The target is a winged helix-turn-helix transcriptional regulator from the Bacteroidota/Chlorobiota group, possibly a single domain of it: MPVTKKQPIKKEECTQYMLPLRDALNVLSGKWKIIILLALSMKDYRFKELQGEIDGIAAKMLSKELKELEENELIKRTVYDTMPIAIVYSITPYGKSLENVIEELRKWGLKHRKRIIKPVGGVIF

The starting design is a 65-residue minibinder: MEITDEEFERAERAGKVVVIDNFPLENVEKLIQEGEVILLSKDPSVVEFYDLKTGEIYLADINLQ

In silico complex, binder last:
């Protein structure tokens, strides 16, 4: 039997190909989730610290984004029984698995940024 | 009772929002019982409430102790 041959594309196969991408976009949607994941990949933070690290994020928006990220198990909210008690947000191993995805998005974003601010005359900063 | 994201953000820009990293759940319960605050959200880990005396909105990360 031939090892390779062209097979017809079935509707079910096309749907199965697109669904994982749709799932990823749903999980990472919004302007802040990837930025939050990047920050937490570098350090664990308490809420106010994280808000301060992410310029321009409103407290209610951060609270909502953290809740959604936690629901998808990309981050973890831990209550430490210390004096005083500390509530700390950290990235999970599952959240860290997005590291290469985030880096490729950053690289693509850099290319796109150069298209927007490309100077007349060809000199690049 | 709940406020919109836009109303919250407007209050925050006006300096009327106080963020608390660690707040005992029992303290929220006491403030509600004493009629000093109005609860704005019911998320069990992060609570929003309106302080009737100061007019400030609190967003408080709740410890369960």
């Amino acid at each position: 039997m031939p090892v390779t041959k062209k097979q017809p594309i079935k509707k079910e196969e096309c749907t199965q190909y697109m669904l994982p991408l749709r799932d990823a976009l749903n999980v990472l949607s919004g302007k802040w989730k990837i930025i939050i994941l990047l920050a937490l990949s570098m350090k664990d933070y308490r809420f106010k610290e994280l808000q301060g690290e992410i310029d321009g994020i409103a407290a209610k928006m951060l609270s909502k984004e953290l809740k959604e990220l936690e629901e998808n198990e990309l981050i973890k909210r831990t209550v430490y029984d210390t004096m005083p008690i500390a509530i700390v947000y950290s990235i999970t191993p599952y959240g860290k698995s997005l590291e290469n995805v985030i880096e490729e998005l950053r690289k693509w974003g850099l290319k796109h940024r150069k298209r927007i601010i490309k100077p007349v005359g060809g000199v690049i900063f | 009772m709940e406020i919109t994201d836009e109303e919250f953000e407007r209050a925050e820009r006006a300096g009327k929002v106080v963020v608390i990293d660690n707040f005992p759940l029992e303290n929220v319960e006491k403030l509600i019982q004493e009629g000093e605050v109005i609860l704005l959200s019911k998320d069990p880990s992060v609570v929003e409430f309106y302080d009737l005396k100061t007019g400030e909105i609190y967003l408080a990360d709740i410890n369960l102790q």

The site on the target combines helical residues (including Phe47, Lys48, Gln51, Ala59, Lys60, Ser63, Lys67 and Glu70), strand residues (Arg77, Ile87 and Tyr89) and loop residues such as Ala58 and Ile85. It mixes nonpolar patches with several positive charges, and the binder meets it with its first helix, its strands and their loops. All structures and binding effects described here are computed, and none is measured. Each step mutates the parent sequence, meaning the best design so far, and is compared with it.

Step 1 combines I3L, in a binder loop, with V46K, in the third strand. The variant shows poorer predicted binding. In the parent, Ile3 only grazes target Lys60, and Val46 lightly brushes target Ser63 and Tyr89. The variant has no reliable docked structure. An added lysine may be unwelcome at such a basic site, but the two mutations cannot be separated, and neither is kept.

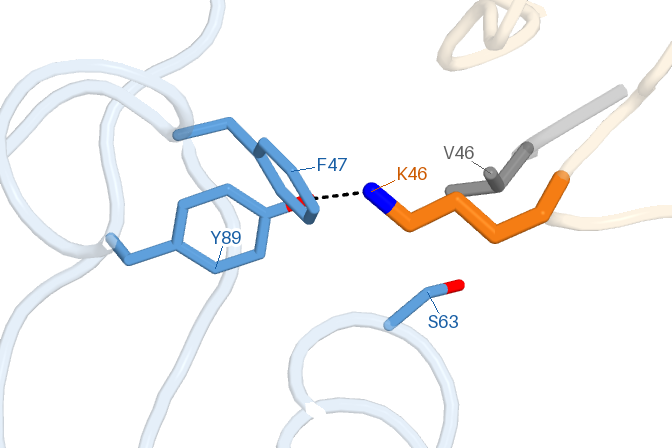
V46K beside target Phe47, Ser63 and Tyr89, with the old side chain in gray, the new one in orange and target residues in blue. Dashes in these pictures mark polar contacts in a single prediction; the text follows the consensus of the predictions, so the two can differ.

Step 2 is D61R, in the fourth strand, and in a word the prediction is worse. Binder Asp61 forms a salt bridge with target Arg77, hydrogen bonds to Tyr89 and rests against Ile87. With arginine, the binder cannot be placed with confidence, plausibly because a bulky positive group now faces another one. Asp61 stays.

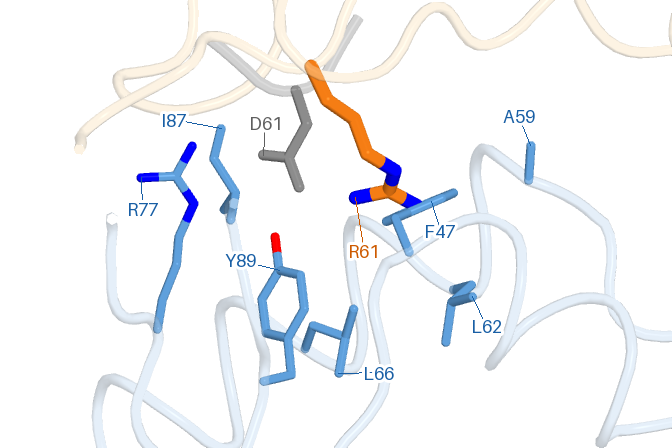
D61R laid onto the parent's pose, near target Phe47, Arg77, Ile87 and Tyr89.

In step 3, introducing I3A is predicted to lower binding, and the mutation is dropped. The bound arrangement becomes uncertain, which the slight contact between binder Ile3 and target Lys60 does not explain. The isoleucine may instead support the binder's own fold.

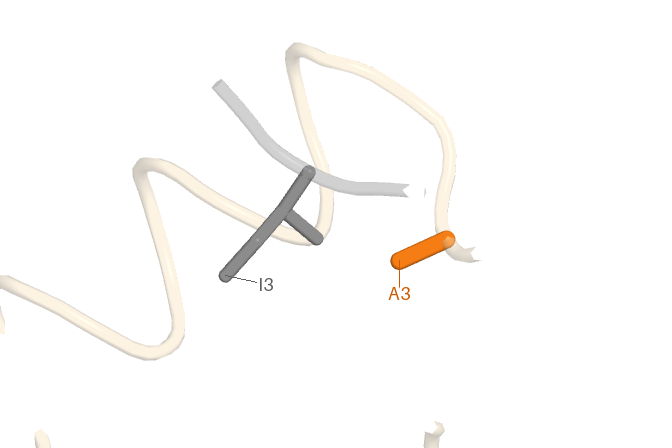
I3A laid onto the parent's pose, with no target residue close enough to be drawn.

Step 4 makes F8L in the first helix, and the mutant looks like a setback for predicted binding. Binder Phe8 lies against target Ala59 and Lys60, whereas the leucine variant finds no dependable placement. Leucine is also nonpolar, so the size or flat face of the ring may be what counts. Phe8 is retained.

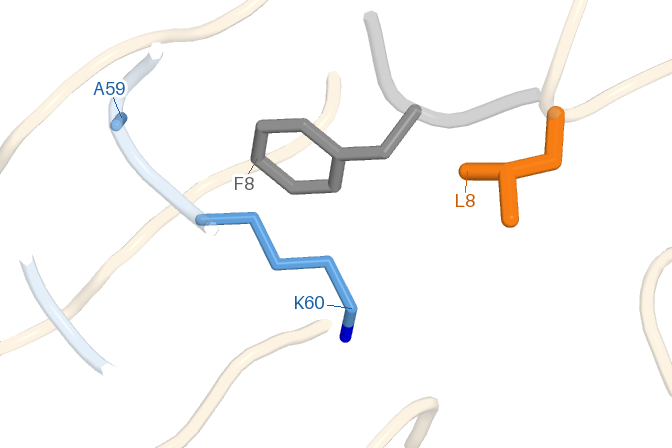
F8L laid onto the parent's pose, beside target Ala59 and Lys60.

Step 5 is E12Q, a turn further along that helix, and the variant shows weaker computed binding. Binder Glu12 hydrogen bonds to target Gln51 and the backbone of Ala59. Glutamine has nearly the same shape, yet the modelled complex becomes unreliable. This suggests a need for the carboxylate, whose charged oxygens are strong hydrogen bond acceptors. The parent is unchanged.

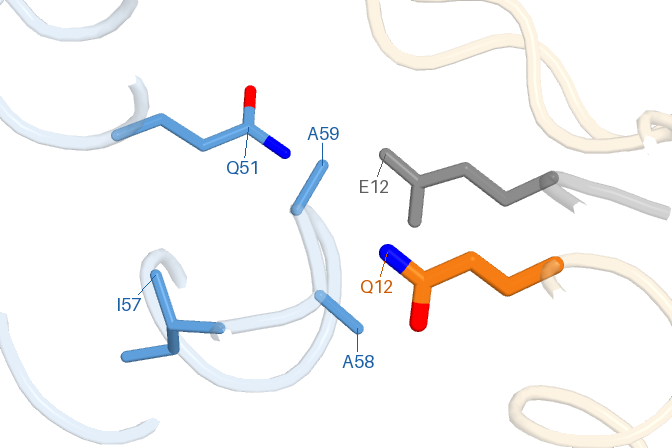
E12Q near target Gln51, Ala58 and Ala59.

Step 6 pairs V46F with L59F, in the third and fourth strands, and the prediction can be summed up as far better. Where binder Val46 hardly reached the target, Phe46 sits against target Phe47 and Ser63. Binder Phe59 keeps the leucine's contacts with target Phe47, Ala59 and Lys60 and extends to Ser63.

The larger rings probably fill the space around target Phe47 more completely, though their separate shares are unknown. The gain comes even though binder Asp43 loses its salt bridge to target Lys67 and binder Glu48 no longer nestles against target Lys60. Both mutations enter the parent sequence.

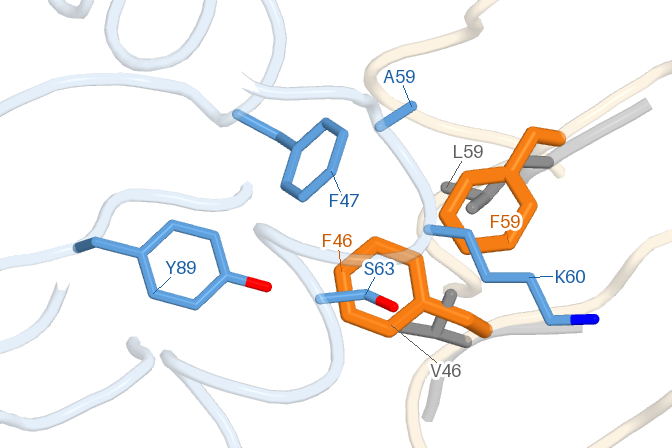
V46F and L59F with target Phe47, Ala59, Lys60, Ser63 and Tyr89.

In step 7, introducing the loop mutation S45Y is expected to raise binding. Binder Ser45 touches target Arg77 and hydrogen bonds to it through the backbone. Tyr45 gives up that bond but still lies against Arg77, and it reaches target Glu70 for close contact and a new hydrogen bond. A neutral ring tipped with a hydroxyl seems well suited to these oppositely charged neighbours. S45Y is carried forward.

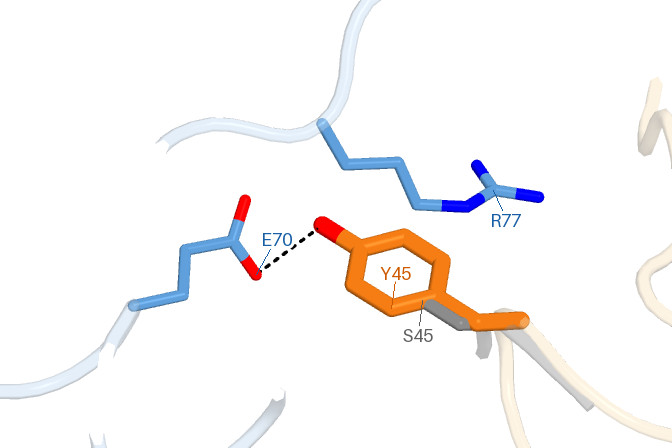
S45Y beside target Glu70 and Arg77.

Step 8 is D61E, which looks about even with the parent in predicted binding. Binder Glu61 preserves the salt bridge to target Arg77, the hydrogen bond to Tyr89 and the contact with Ile87, but lacks the aspartate's packing against Phe47 and Tyr89. Elsewhere, binder Val19 trades packing for a backbone hydrogen bond at target Lys48. The extra length appears tolerable while the polar links survive. Asp61 remains in the parent.

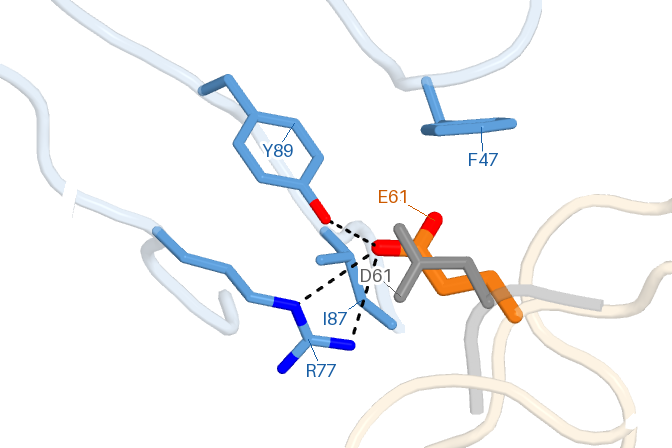
D61E among target Phe47, Arg77, Ile87 and Tyr89.

Step 9 is E12M, and the variant shows much poorer predicted binding. Methionine cannot reproduce the hydrogen bonds from binder Glu12 to target Gln51 and the Ala59 backbone, and no trustworthy complex emerges. Nonpolar bulk appears to be no substitute for them, and the mutation is discarded.

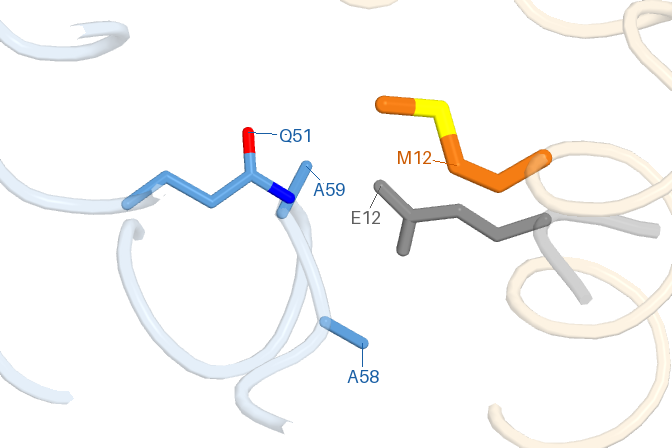
E12M near target Gln51, Ala58 and Ala59.

Step 10 makes I62E in the fourth strand, and the computed verdict is worse. Binder residue 62 hydrogen bonds to target Arg77 through its backbone both before and after, and binder Asp5 even gains a salt bridge to target Lys60. These contacts do not account for the decline. One possibility is that the strand prefers a branched, nonpolar residue. Ile62 stays.

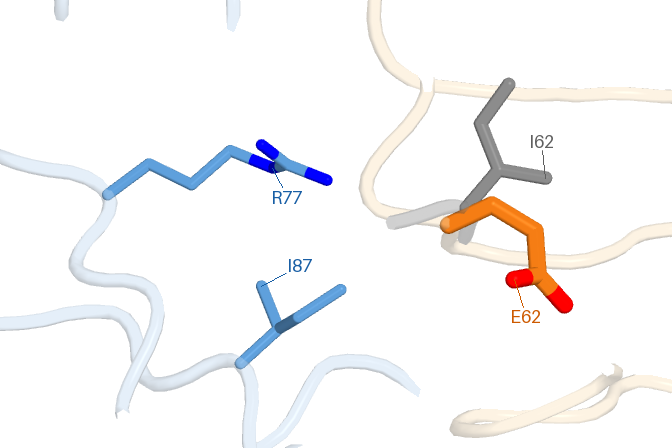
I62E near target Arg77 and Ile87.

In step 11, introducing E48D in the third strand together with F59E is predicted to lower binding sharply. Binder Asp48 keeps the salt bridge to target Lys60 and also presses against it. Binder Glu59 still touches target Phe47 and Ala59, but leaves Lys60 and meets Ser63 with a hydrogen bond in place of the ring's packing. Among other shifts, binder Ser41 gains a hydrogen bond to target Lys60. Burying a charge in a nonpolar patch is a likely cost, although this pair alone cannot assign the loss. Neither mutation is kept.

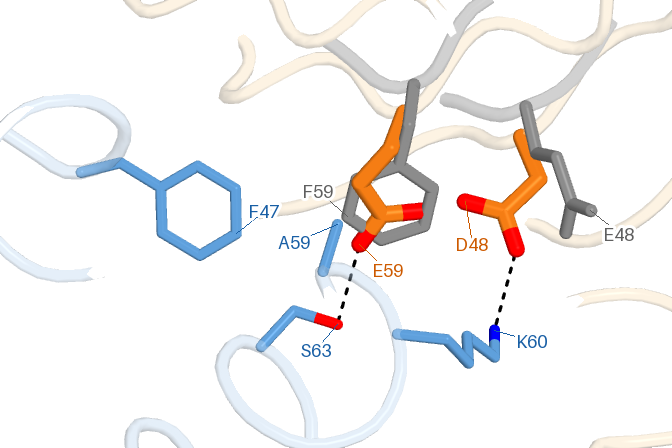
E48D and F59E with target Phe47, Ala59, Lys60 and Ser63.

Step 12 is Y45R, and the mutant looks like a decline in modelled binding. Binder Arg45 replaces the tyrosine's hydrogen bond to target Glu70 with a salt bridge, but it also brings positive charge close to target Arg77. Binder Asn22 loses its hydrogen bond to the target's Ile85 backbone as well. Repulsion and the missing ring may outweigh the new ion pair. Tyr45 is retained.

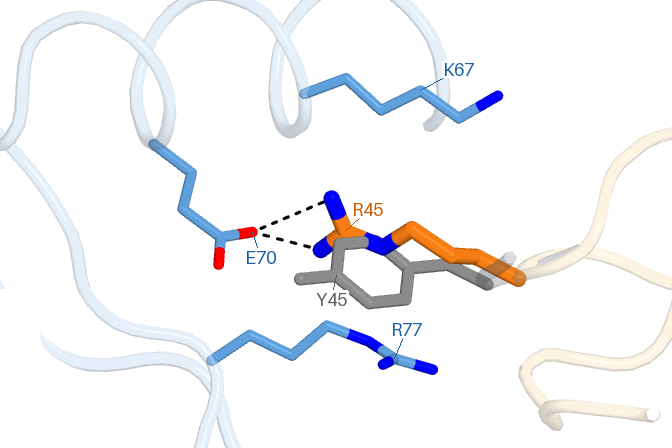
Y45R near target Lys67, Glu70 and Arg77.

Step 13 makes F59E alone, and the variant shows far weaker predicted binding. Without the binder's ring against target Phe47, Ala59, Lys60 and Ser63, the docking is no longer credible. F59E is therefore enough to cause a loss like that of step 11, supporting the inference that this position needs a nonpolar side chain. Phe59 stays.

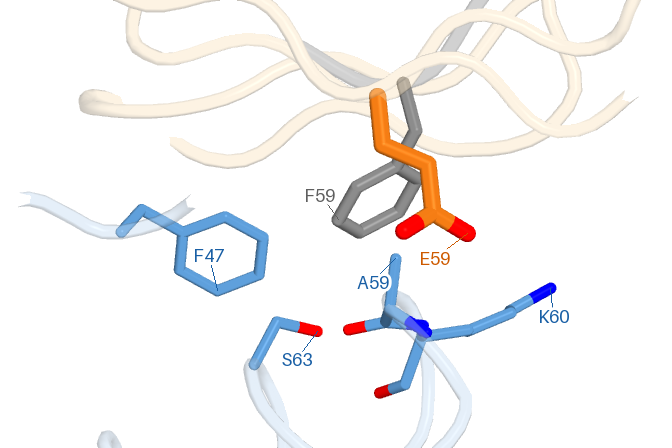
F59E laid onto the parent's pose, among target Phe47, Ala59, Lys60 and Ser63.

Step 14 is D61N, for which the prediction is essentially neutral. Binder Asn61 exchanges the salt bridge to target Arg77 for a hydrogen bond, keeps the bond to Tyr89 and still touches Ile87. Together with the glutamate and arginine variants, this suggests that hydrogen bonding to those partners matters more than negative charge. The parent keeps Asp61.

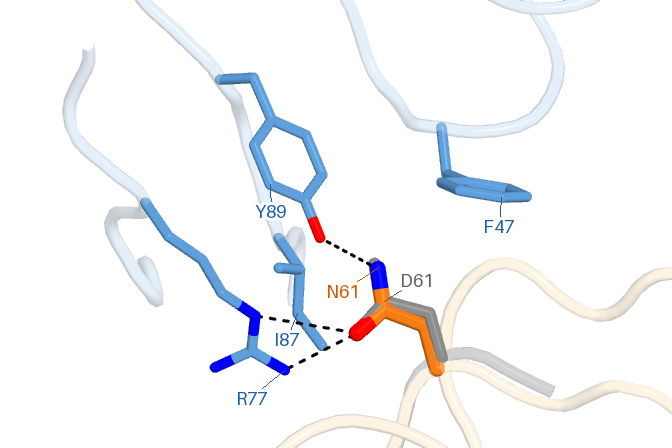
D61N among target Phe47, Arg77, Ile87 and Tyr89.

In step 15, introducing D5F in the first helix along with E48Y is expected to reduce binding greatly. Binder Phe5 trades a salt bridge to target Lys64 for packing against Lys60, Met61 and Lys64. Binder Tyr48 trades a salt bridge to target Lys60 for packing and a hydrogen bond. Binder Tyr45 also loses its hold on target Glu70. Removing acids from beside the lysines may cost more than the rings return, but neither mutation is isolated. Both are dropped.

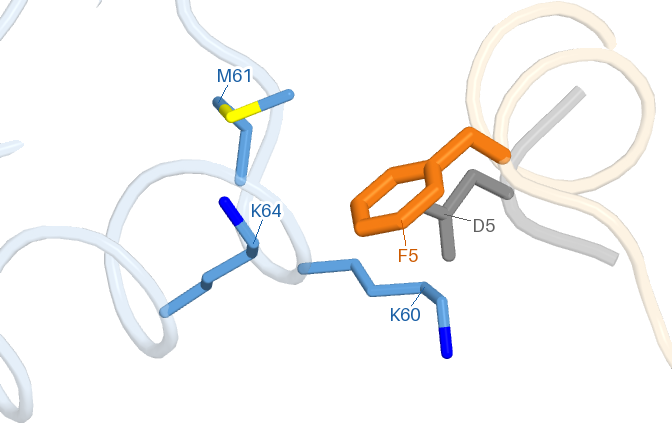
D5F beside target Lys60, Met61 and Lys64.

Step 16 is F8M, and the mutant comes out behind the parent in computed binding. Binder Met8 only skims target Lys60, where the ring covered both Ala59 and Lys60. New packing from binder Asp5, Glu12 and Glu48 apparently does not compensate. As with leucine, a nonaromatic side chain seems to cover this surface less well. Phe8 remains.

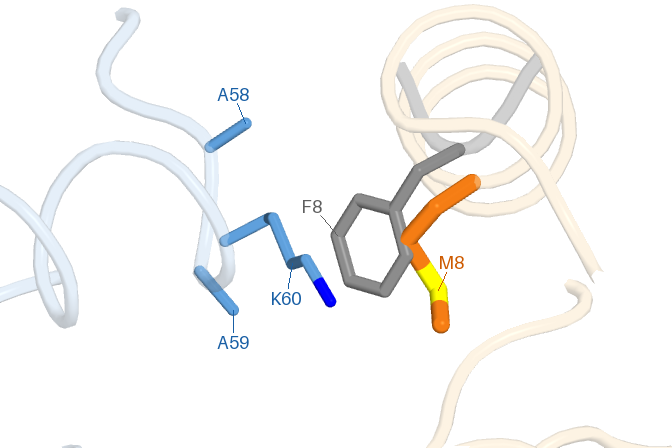
F8M near target Ala58, Ala59 and Lys60.

Step 17 is E12K, and the variant shows much worse predicted binding, with no settled bound structure. Lysine reverses the charge of binder Glu12 and cannot accept hydrogen bonds from target Gln51 or the Ala59 backbone. Glutamine, methionine and lysine all lack the carboxylate, which may be their shared problem. Glu12 stays.

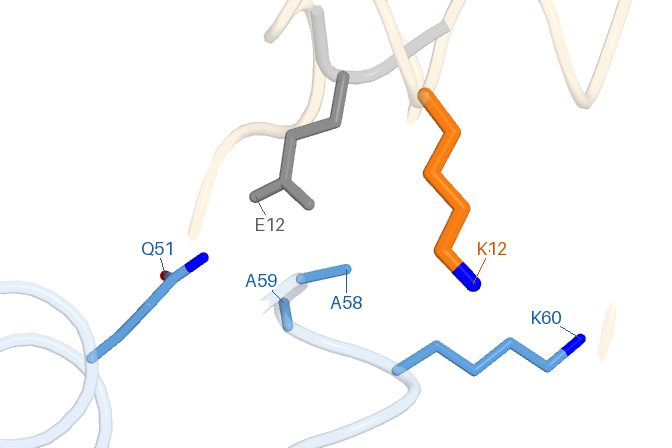
E12K laid onto the parent's pose, near target Gln51, Ala58, Ala59 and Lys60.

Step 18 makes N63F in the loop after the fourth strand, and in a word the prediction is better. Binder Asn63 makes only glancing contact with target Ile85 and Ile87, while Phe63 settles against both. The ring probably shields these nonpolar side chains from water better than a small amide can. The mutation is kept.

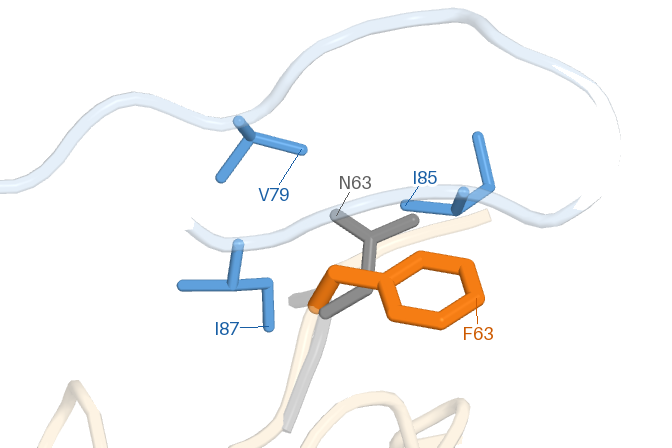
N63F beside target Val79, Ile85 and Ile87.

The best design overall carries S45Y, V46F, L59F and N63F. Its predicted binding is far better than that of the starting design, and its interface is modelled with confidence. Its sequence is: MEITDEEFERAERAGKVVVIDNFPLENVEKLIQEGEVILLSKDPYFVEFYDLKTGEIYFADIFLQ

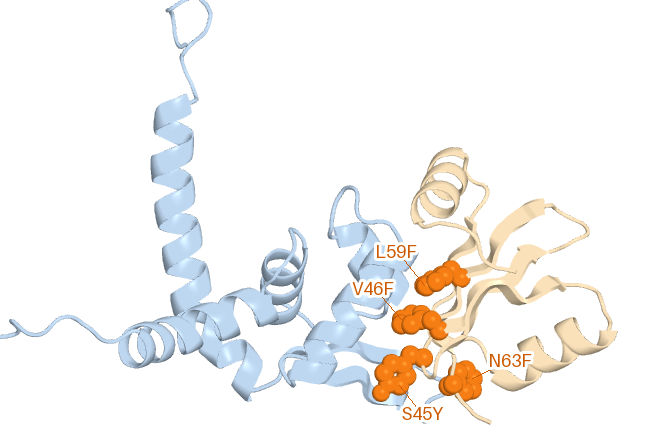
The final complex, with the target in pale blue, the binder in pale orange and the side chains that differ from the start as orange spheres.

Against this target, the predictions favor aromatic side chains over the nonpolar parts of the site. Binder Phe46 and Phe59, which help as a pair, cover target Phe47 and Ser63. Binder Phe8 covers target Ala59 and Lys60, and binder Phe63 covers target Ile85 and Ile87. At binder position 45, tyrosine is the preferred way to span target Glu70 and Arg77.

The favored polar anchors are glutamate at binder position 12, facing target Gln51 and the Ala59 backbone, and a hydrogen bond acceptor at position 61, facing target Arg77 and Tyr89. Aspartate, glutamate and asparagine serve about equally at 61. In the final model, binder Asp21, Asp43 and Glu48 also pair with target Arg46, Lys67 and Lys60, respectively, though their individual worth is not established.

The predictions disfavor positive charge at binder positions 12, 45 and 61, glutamate at 59 or 62, leucine or methionine at 8, and alanine at 3. They also argue against replacing Glu12, even with glutamine, and against exchanging both Asp5 and Glu48 for rings beside the target's lysines.